# Reading side-chain substitutions in an antibody against a UPF0250 protein

The target is KDF62_15065, a UPF0250 family protein from Pseudomonadota; the sequence used may be one domain of it. Its site spans a helix, the loop that follows and the neighbouring strands.

Target sequence: MHEESIIEYPCDFPIKIMGKAEQDFARVALGIVKHHAPDFDEATMEIRASKGGNYLSITCTIRATSRRQLDQLYCALTEHPMVSVVL

Starting antibody Fv: VH: QVQLVQSGAEVKKPGSSVKVSCKASGGTFSRAIISWVRQAPGQGLEYLGYIKVKPGYANYNEKFKGRVTITADKSTSTAYMELSSLRSEDTAVYYCARPERYYFGGAWSIGVWGQGTMVTVSS VL: DVVMTQSPLSLPVTLGQPASISCRSSQSVDFEGEADFLNWFQQRPGQSPRRLIYKASTRSSGVPDRFSGSGSGTDFTLKISRVEAEDVGVYYCMQDGFEPSTFGQGTKLEIK

A model of the two together, with the target as the first chain:
């Protein structure tokens, strides 16, 4: 199995961000995404809650321009205390 | 290739504290999330908490909040778990564990385990 | 906390025969169909746990294909198509979608 993927840039890249439904999680996640992808249209952000309402899943489809951009965004999200998982 | 090597077995008296170390190699430590799990003799696995190394943010299973402290030292690539006010019920093997790294799609599932550290609490 | 319930707790199996272990969660760990936060671990006698399966059905690197995971939502199954002597040990399911992460009680697999 190849763990390496070949991504042709630029591309539309969906990123799913999950964390506890507390404070302003969606606003925090959006801020990180826009910092790394300034052209992201926040009107396209999708927000879903878990069945019990304790967790949120936020999907941001960004225009990815490089592997470095994706890695930096992924790291910034996963480092944040409010973020549980980034897919 | 990622490896986690833990400190050696410890025998402690009730009421004291223990600090177990977990040294990481073969991967990026500064952005890791290190989890701690324990297993009492003949019993199942029990999750204690984790630390996100970069921000130094630790999260604890509420069952252990107030007695467990999880820390990390980026300069030595070592995570620590300290358990205070020890009781005989705390006798267990303590494991550290972490995900393998993936840059895309996330690797939140713990797949790399340390060898375990036996902590025995007796008078 | 999400409670993970395994059955059976003890599983004697004839060498070469299939084995099946069930795990049920007290709430869905299939976060709206996006990912199953369900893992399977094997612990051989005297060893650290080893992850076999993550995302309910994805085999970890180096895990033989006789191990497979299935299920979604609240009901999950680990199958071993042909049990080998090296498969003796305790098997745990674990969810890591909701804090705290929680384990099942374990299923002890023995060769009879």
């Amino acid at each position: 199995m190849h763990e390496e993927s070949i991504i042709e840039y630029p591309c539309d890249f969906p990123i799913k961000i999950m964390g506890k439904a507390e404070q302003d999680f969606a606003r925090v996640a959006l801020g990180i995404v826009k910092h790394h992808a300034p052209d992201f249209d926040e009107a396209t952000m999708e927000i879903r809650a878990s069945k019990g309402g304790n967790y949120l899943s936020i999907t941001c489809t960004i225009r990815a321009t490089s592997r470095r951009q994706l890695d930096q965004l992924y790291c910034a999200l996963t480092e944040h205390p409010m973020v549980s998982v980034v897919l | 290739q990622v490896q986690l090597v833990q400190s050696g077995a410890e025998v402690k008296k009730p009421g004291s504290s223990v600090k177990v170390s977990c040294k990481a190699s073969g991967g990026t430590f500064s952005r890791a999330i290190i989890s701690w799990v324990r297993q009492a003799p003949g019993q199942g696995l029990e999750y204690l908490g984790y630390i996100k190394v970069k921000p130094g943010y630790a999260n604890y299973n509420e069952k252990f909040k107030g007695r467990v402290t999880i820390t990390a030292d980026k300069s030595t690539s070592t995570a620590y778990m300290e358990l205070s006010s020890l009781r005989s019920e705390d006798t267990a093997v303590y494991y550290c564990a972490r995900p393998e790294r993936y840059y895309f799609g996330g690797a939140w599932s713990i797949g790399v385990w340390g060898q375990g550290t036996m902590v025995t609490v007796s008078s | 906390d999400v409670v993970m319930t395994q059955s059976p707790l003890s599983l004697p199996v004839t060498l070469g025969q299939p084995a099946s272990i069930s795990c049920r969660s007290s709430q869905s760990v299939d976060f709206e169909g996006e990912a199953d936060f369900l893992n399977w671990f094997q612990q051989r006698p005297g060893q650290s746990p080893r992850r076999l399966i993550y995302k309910a059905s994805t085999r970890s690197s180096g895990v033989p294909d006789r191990f497979s995971g299935s299920g979604s939502g609240t009901d999950f199954t680990l199958k071993i198509s042909r049990v080998e002597a090296e498969d003796v040990g305790v098997y745990y399911c674990m969810q890591d979608g909701f804090e705290p992460s929680t384990f099942g009680q374990g299923t002890k697999l023995e060769i009879k």

The helical side presents Leu70, Tyr74 and the acidic Asp71 and Glu79. The strands present Met18, Tyr55, Val85 and Leu87 alongside the basic Lys16, Lys20 and Arg48.

Antibody residues are marked VH or VL, and unmarked residues are the target's. Numbering runs sequentially along each chain. Nothing here is measured in a laboratory: the structures are predicted, and each effect is judged by how the model rates the interface.

## Round 1: VH Y102F and VL E99Y

In the starting design, VH Tyr102 only grazes Tyr74, while VL Glu99 forms a salt bridge with Lys20 and a backbone hydrogen bond to Tyr55. The modelled interface deteriorates sharply, and the start remains the running best. The variant cannot be placed reliably. Losing the charge beside Lys20 is a plausible cause, but the substitutions are not separated.

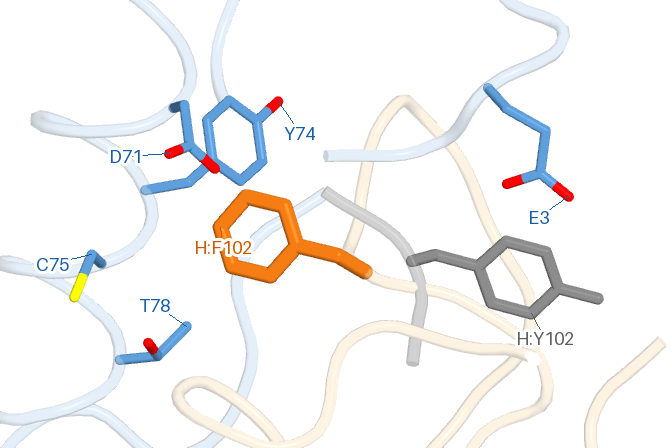
VH Y102F, with the old side chain gray, the new one orange and target residues, including Tyr74 and Thr78, blue. Dashes in these pictures mark polar contacts in a single prediction; the text follows the consensus of the predictions, so the two can differ.

## Round 2: VL F98M

VL Phe98 rests against Tyr55. With methionine, predicted binding is essentially unchanged, and the substitution is not kept. The new side chain hardly reaches Tyr55, suggesting that this ring contact is dispensable or that small gains elsewhere offset its loss.

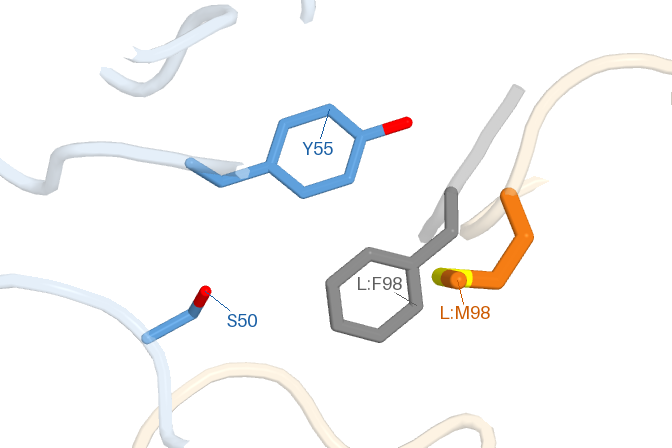
VL F98M beside Ser50 and Tyr55.

## Round 3: VH F104M and VL G97Y

VH Phe104, in CDR-H3, lies against Phe13 and Leu70; VL Gly97, in CDR-L3, just brushes Tyr55. Predicted affinity holds about level, so neither substitution is retained. The pose shifts, with VH Met104 keeping those partners and adding Tyr74, and VL Tyr97 reaching Met18. Both may be tolerated, or their effects may cancel.

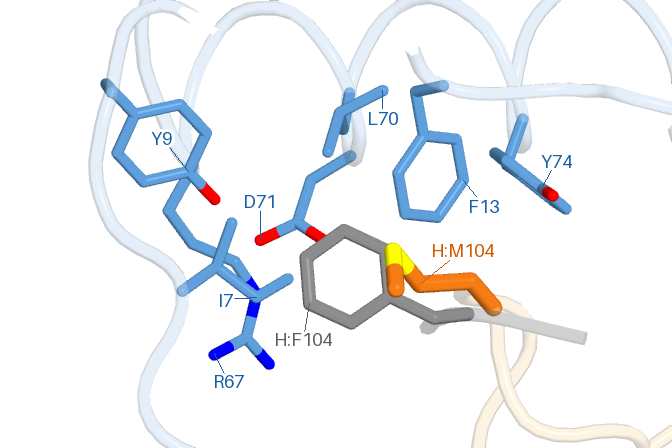
VH F104M among Phe13, Leu70 and Tyr74.

## Round 4: VH K52S and VL F31P

VH Lys52 hydrogen-bonds to the backbone of Thr78, His80 and Val83. VL Phe31 covers a broad patch including Met18, Ser50, Tyr55 and Ser57. Predicted binding is greatly reduced, and the pair is dropped. No dependable pose emerges. Serine is probably too short for the lysine's bonds, while proline removes an aromatic surface and may distort CDR-L1.

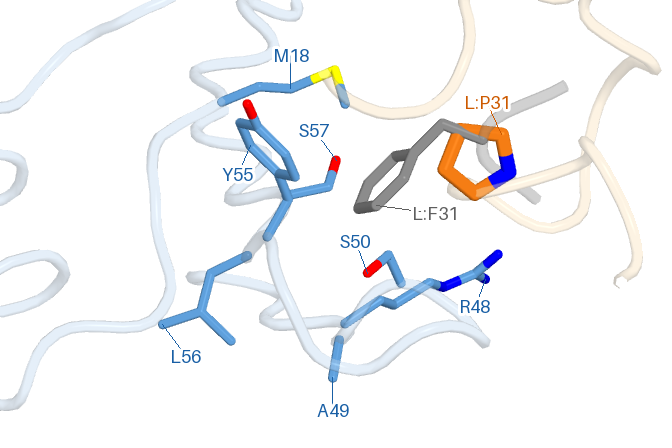
VL F31P near Met18, Ser50, Tyr55 and Ser57.

## Round 5: VL E32D

VL Glu32, in CDR-L1, forms a salt bridge with Arg48. Shortening it makes predicted affinity rise, giving a new running best. VL Asp32 pairs with Lys16 and holds Arg48 through a backbone hydrogen bond; elsewhere, VH Phe104 gains Leu73 and VL Glu99 bonds to Ser84. Engaging both basic residues may explain the benefit.

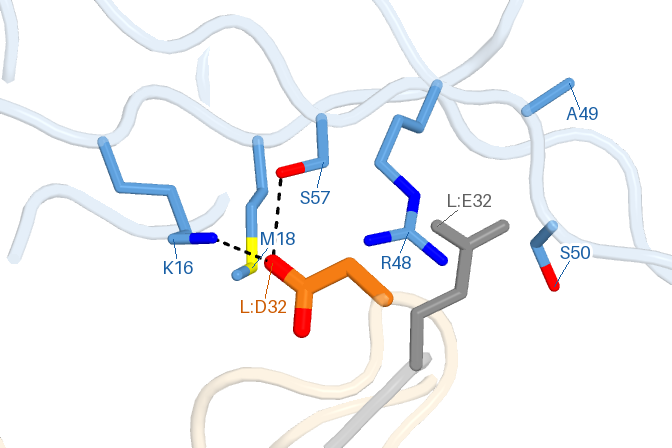
VL E32D with Lys16, Arg48 and Ser57.

## Round 6: VL E99N

VL Glu99 now pairs with Lys20 and hydrogen-bonds to Tyr55 and Ser84. Predicted affinity falls with asparagine, so glutamate stays. Of these contacts, only the backbone bond to Tyr55 survives. The shorter, neutral amide cannot form a salt bridge, which likely accounts for the decline.

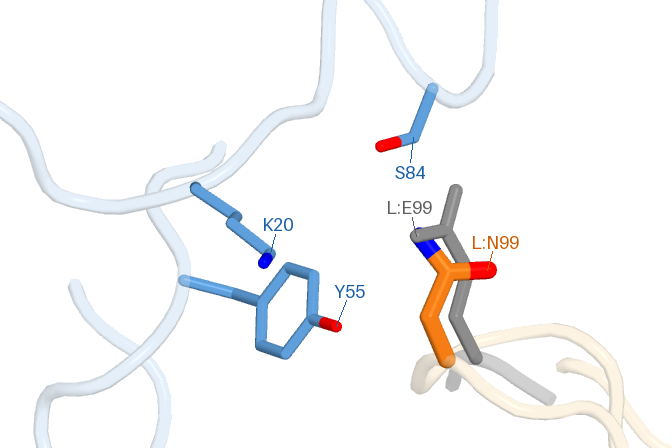
VL E99N beside Lys20, Tyr55 and Ser84.

## Round 7: VH K54L and VL F31S

VH Lys54 makes a salt bridge with Glu79, and VL Phe31 contacts Met18, Ser50, Tyr55 and Ser57. A steep fall in predicted affinity leaves the running best as it is. The pose is too uncertain to interpret, though losing either the charge pair or the aromatic packing could be responsible.

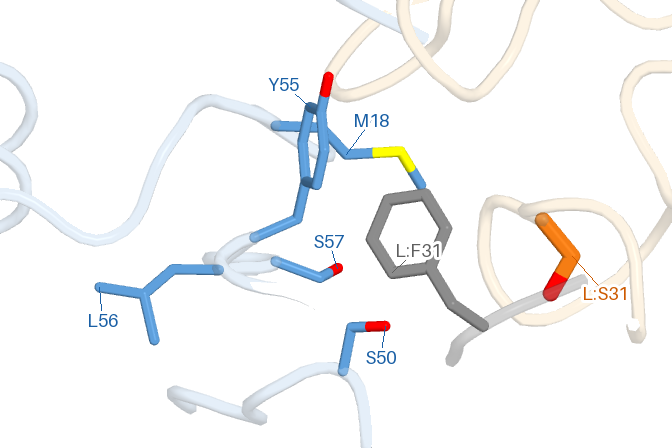
VL F31S, laid onto the earlier design's pose, near Met18, Tyr55 and Ser57.

## Round 8: VH Y103G

Despite its size, VH Tyr103 only skims Asp71 and Tyr74. The modelled interface improves without the ring, and this variant becomes the running best. Glycine itself makes little contact, but neighbouring VH Phe104 gains His2 and Ile7. Less bulk or more backbone freedom may let CDR-H3 settle better against the target.

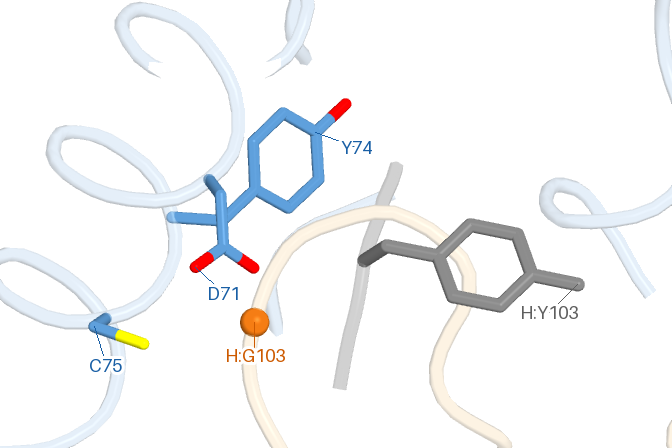
VH Y103G next to Asp71, Tyr74 and Cys75.

## Round 9: VH G103F and VL K55S

VH Gly103 sits lightly against Asp71, Tyr74 and Cys75, while VL Lys55, in CDR-L2, has no lasting target contact. Predicted binding is much reduced, and both substitutions are discarded. The model finds no trustworthy pose. Restoring a ring probably undoes the gain of round 8, although an indirect effect of VL K55S remains possible.

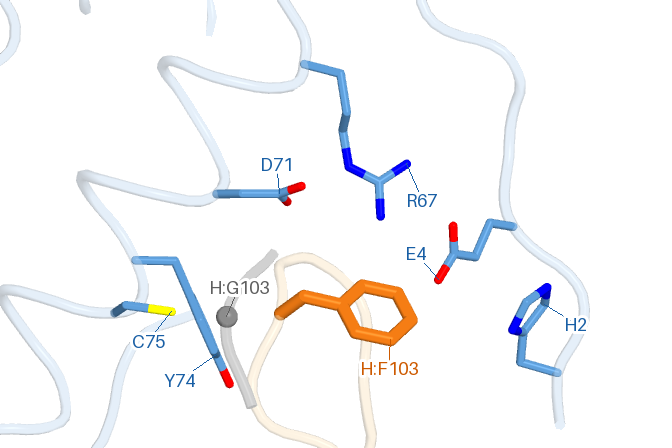
VH G103F near Arg67, Asp71, Tyr74 and Cys75.

## Round 10: VH F104R

VH Phe104 nestles among residues including Ile7, Phe13, Leu70 and Tyr74, with a backbone hydrogen bond to Asp71. The modelled interface deteriorates, so phenylalanine remains. Arginine forms a salt bridge with Asp71, but loses Ile7 and Leu70 and approaches the like-charged Arg67. The new charge pair apparently cannot repay those costs in a largely hydrophobic pocket.

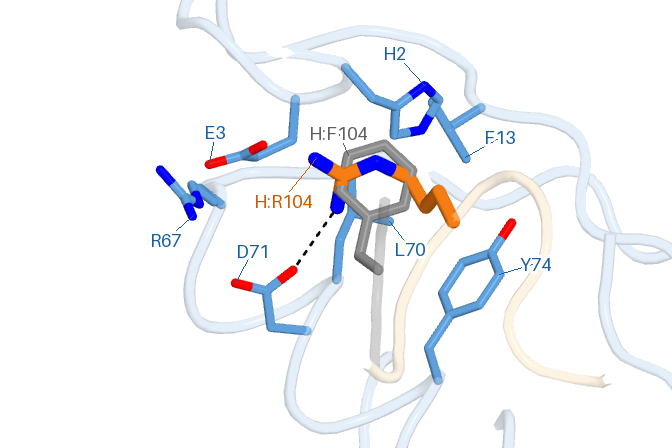
VH F104R among Phe13, Arg67, Leu70 and Asp71.

## Round 11: VH G103Y and VL E99D

VH Gly103 scarcely meets the helix, while VL Glu99 engages Lys20 and Tyr55. Together the substitutions lower predicted affinity and are set aside. VL Asp99 keeps the salt bridge but loses the packing against Lys20 and the bond to Tyr55, and VH Phe104 loses His2 and Ile7. Reversing round 8 could suffice to explain this, leaving the aspartate's effect uncertain.

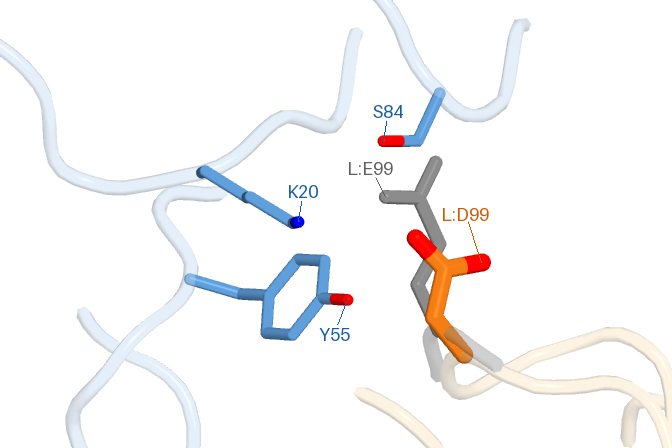
VL E99D with Lys20, Tyr55 and Ser84.

## Round 12: VH G103Y and VL E34R

VH Gly103 again starts at the edge of the helix, and VL Glu34 leans on Lys16. Predicted affinity falls steeply; the running best stands. VH Tyr103 adds little contact, and VH Phe104 loses its backbone bond to Asp71. VL Arg34 pairs with Glu46 but stays against Lys16, where positive charge may compound the cost of the tyrosine.

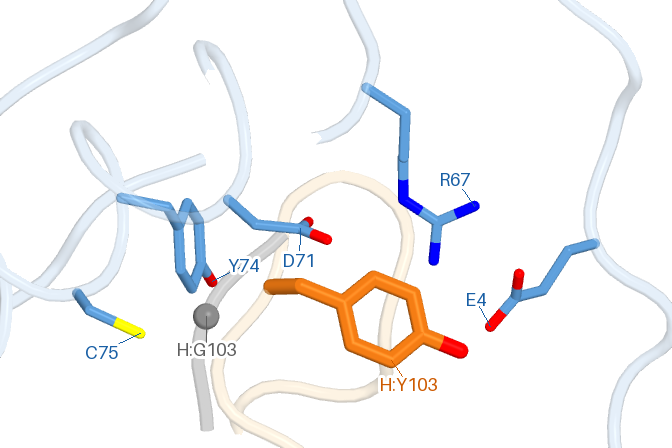
VH G103Y beside Arg67, Asp71 and Tyr74.

## Round 13: VL E34D

VL Glu34 touches Lys16, currently without a salt bridge. Shortening it leaves predicted binding about the same, and glutamate is retained. Aspartate does form that bridge, while VL Phe31 loses Leu56. Either acid seems acceptable here, and an added salt bridge need not bring a net gain.

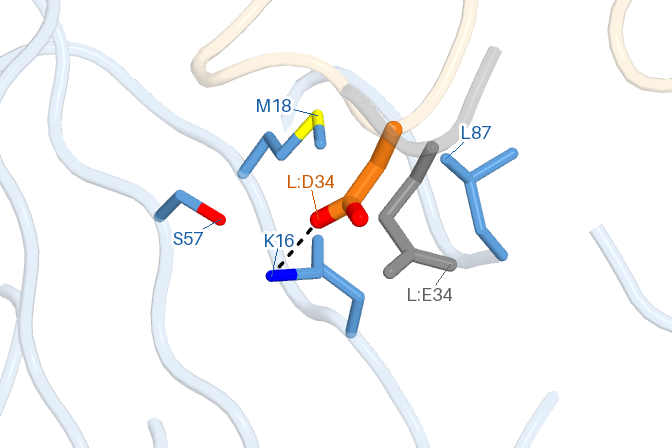
VL E34D near Lys16 and Leu87.

## Round 14: VH R31K and VH Y57H

VH Arg31, in CDR-H1, contacts Cys75, and VH Tyr57, in CDR-H2, rests on Pro81. Predicted binding is reduced, so neither substitution goes forward. Lysine and histidine keep the same partners, and the contacts do not explain the decline.

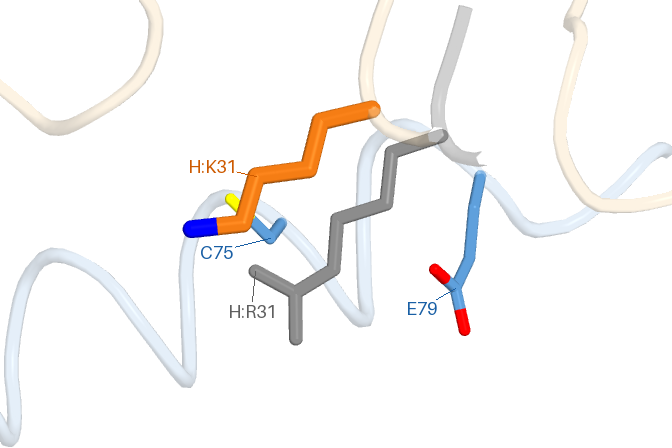
VH R31K beside Cys75 and Glu79.

## Round 15: VL F31I and VL D32K

VL Phe31 spreads across Met18, Ser50, Tyr55, Leu56 and Ser57; VL Asp32 pairs with Lys16 and hydrogen-bonds to Ser57. The result is a poorer modelled interface, and the pair is rejected. VL Ile31 retains only Met18, while VL Lys32 leaves Lys16 for Arg48, Ala49 and Ser50. Thinner packing and the reversed charge may both contribute.

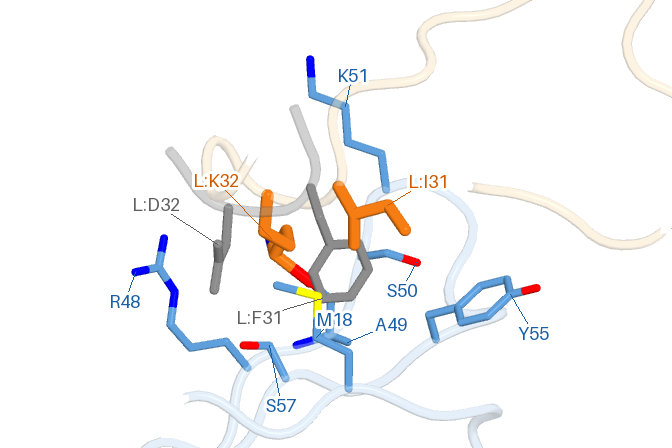
VL F31I and VL D32K with Met18, Arg48, Ala49 and Ser50.

## Round 16: VL F31S and VL F37W

VL Phe31 covers the patch around Met18 and Tyr55, and VL Phe37 contacts Met18, Val85 and Leu87. The modelled interface deteriorates severely, and both phenylalanines stay. There is no reliable pose to inspect. Every variant lacking VL Phe31 has fared worse, suggesting that its ring matters, though each also carries another substitution.

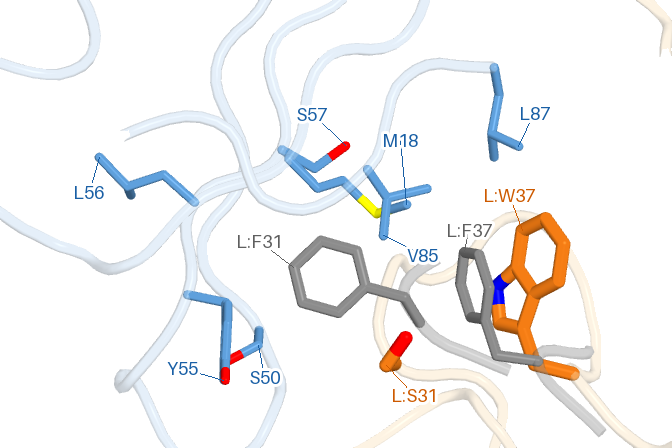
VL F31S and VL F37W near Met18, Tyr55, Val85 and Leu87.

## Round 17: VL D32E and VL G97L

VL Asp32 engages Lys16 and Ser57, while VL Gly97 has only a glancing contact with Tyr55. Predicted affinity rises, and both substitutions enter the running best. VL Glu32 bridges to Arg48 while still touching Lys16 and Ser57. VL Leu97 meets Met18, and VL Phe31 shifts toward Lys16, Val85 and Leu87. Since aspartate was favored in round 5, the leucine's packing may drive the gain or change which acid fits, but neither effect is isolated.

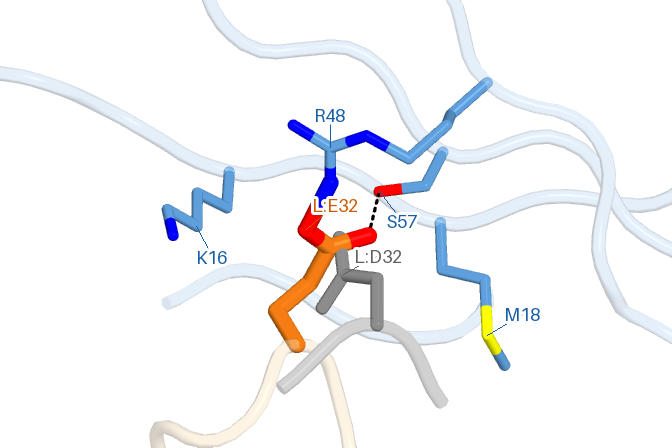
VL D32E among Lys16, Met18, Arg48 and Ser57.

## Round 18: VL F37S

VL Phe37 lies against Val85 and Leu87. Serine reduces predicted binding and is not adopted. It hardly reaches Val85, and VL Phe31 slips back toward Ser50 and Tyr55. The ring of VL Phe37 probably both covers hydrophobic surface and helps position its neighbour in CDR-L1.

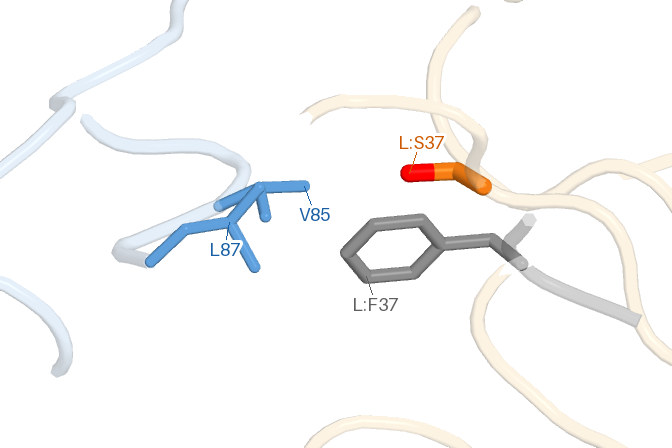
VL F37S beside Val85 and Leu87.

## The final design

The best design overall comes from round 17. It differs from the start by VH Y103G and VL G97L, with VL position 32 back at glutamate. Its predicted binding is greatly improved over the start, although confidence in the modelled interface is moderate.

Final sequence: VH: QVQLVQSGAEVKKPGSSVKVSCKASGGTFSRAIISWVRQAPGQGLEYLGYIKVKPGYANYNEKFKGRVTITADKSTSTAYMELSSLRSEDTAVYYCARPERYGFGGAWSIGVWGQGTMVTVSS VL: DVVMTQSPLSLPVTLGQPASISCRSSQSVDFEGEADFLNWFQQRPGQSPRRLIYKASTRSSGVPDRFSGSGSGTDFTLKISRVEAEDVGVYYCMQDLFEPSTFGQGTKLEIK

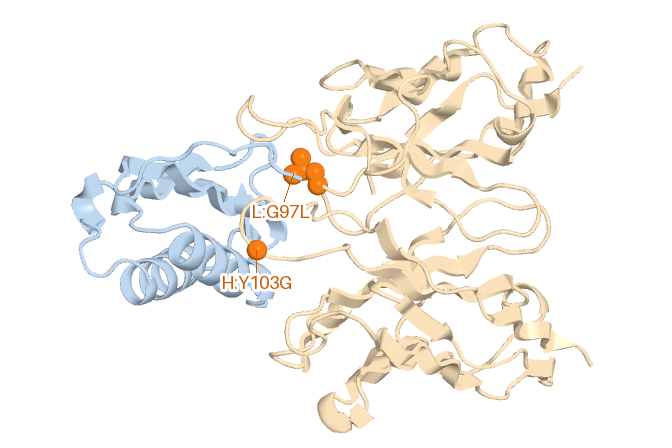
The final complex, with the target pale blue, the antibody pale orange and side chains that differ from the start as orange spheres.

## What this target wants from a binder

On the helical side, the predictions favor a hydrophobic residue at VH 104 against Phe13, Leu70 and Tyr74: phenylalanine fits, and methionine may be tolerated. Next door, at VH 103, they prefer glycine to an aromatic ring. VH Lys52 bonds to the backbone at the helix end and VH Lys54 pairs with Glu79; both appear worth keeping, though neither is tested alone.

On the strands, the favored designs cover Met18, Val85 and Leu87 with VL Phe31, VL Phe37 and VL Leu97. Acids at VL 32 and VL 34 face the Lys16 and Arg48 patch, and VL Glu99 meets Lys20. The preferred length at VL 32 may depend on its neighbours.

The predictions argue against arginine at VH 104, positive charge facing the basic strands, a neutral residue at VL 99 and smaller replacements for the CDR-L1 phenylalanines. They favor hydrophobic coverage bordered by complementary charges, and do not reward a new salt bridge that comes at the expense of that packing.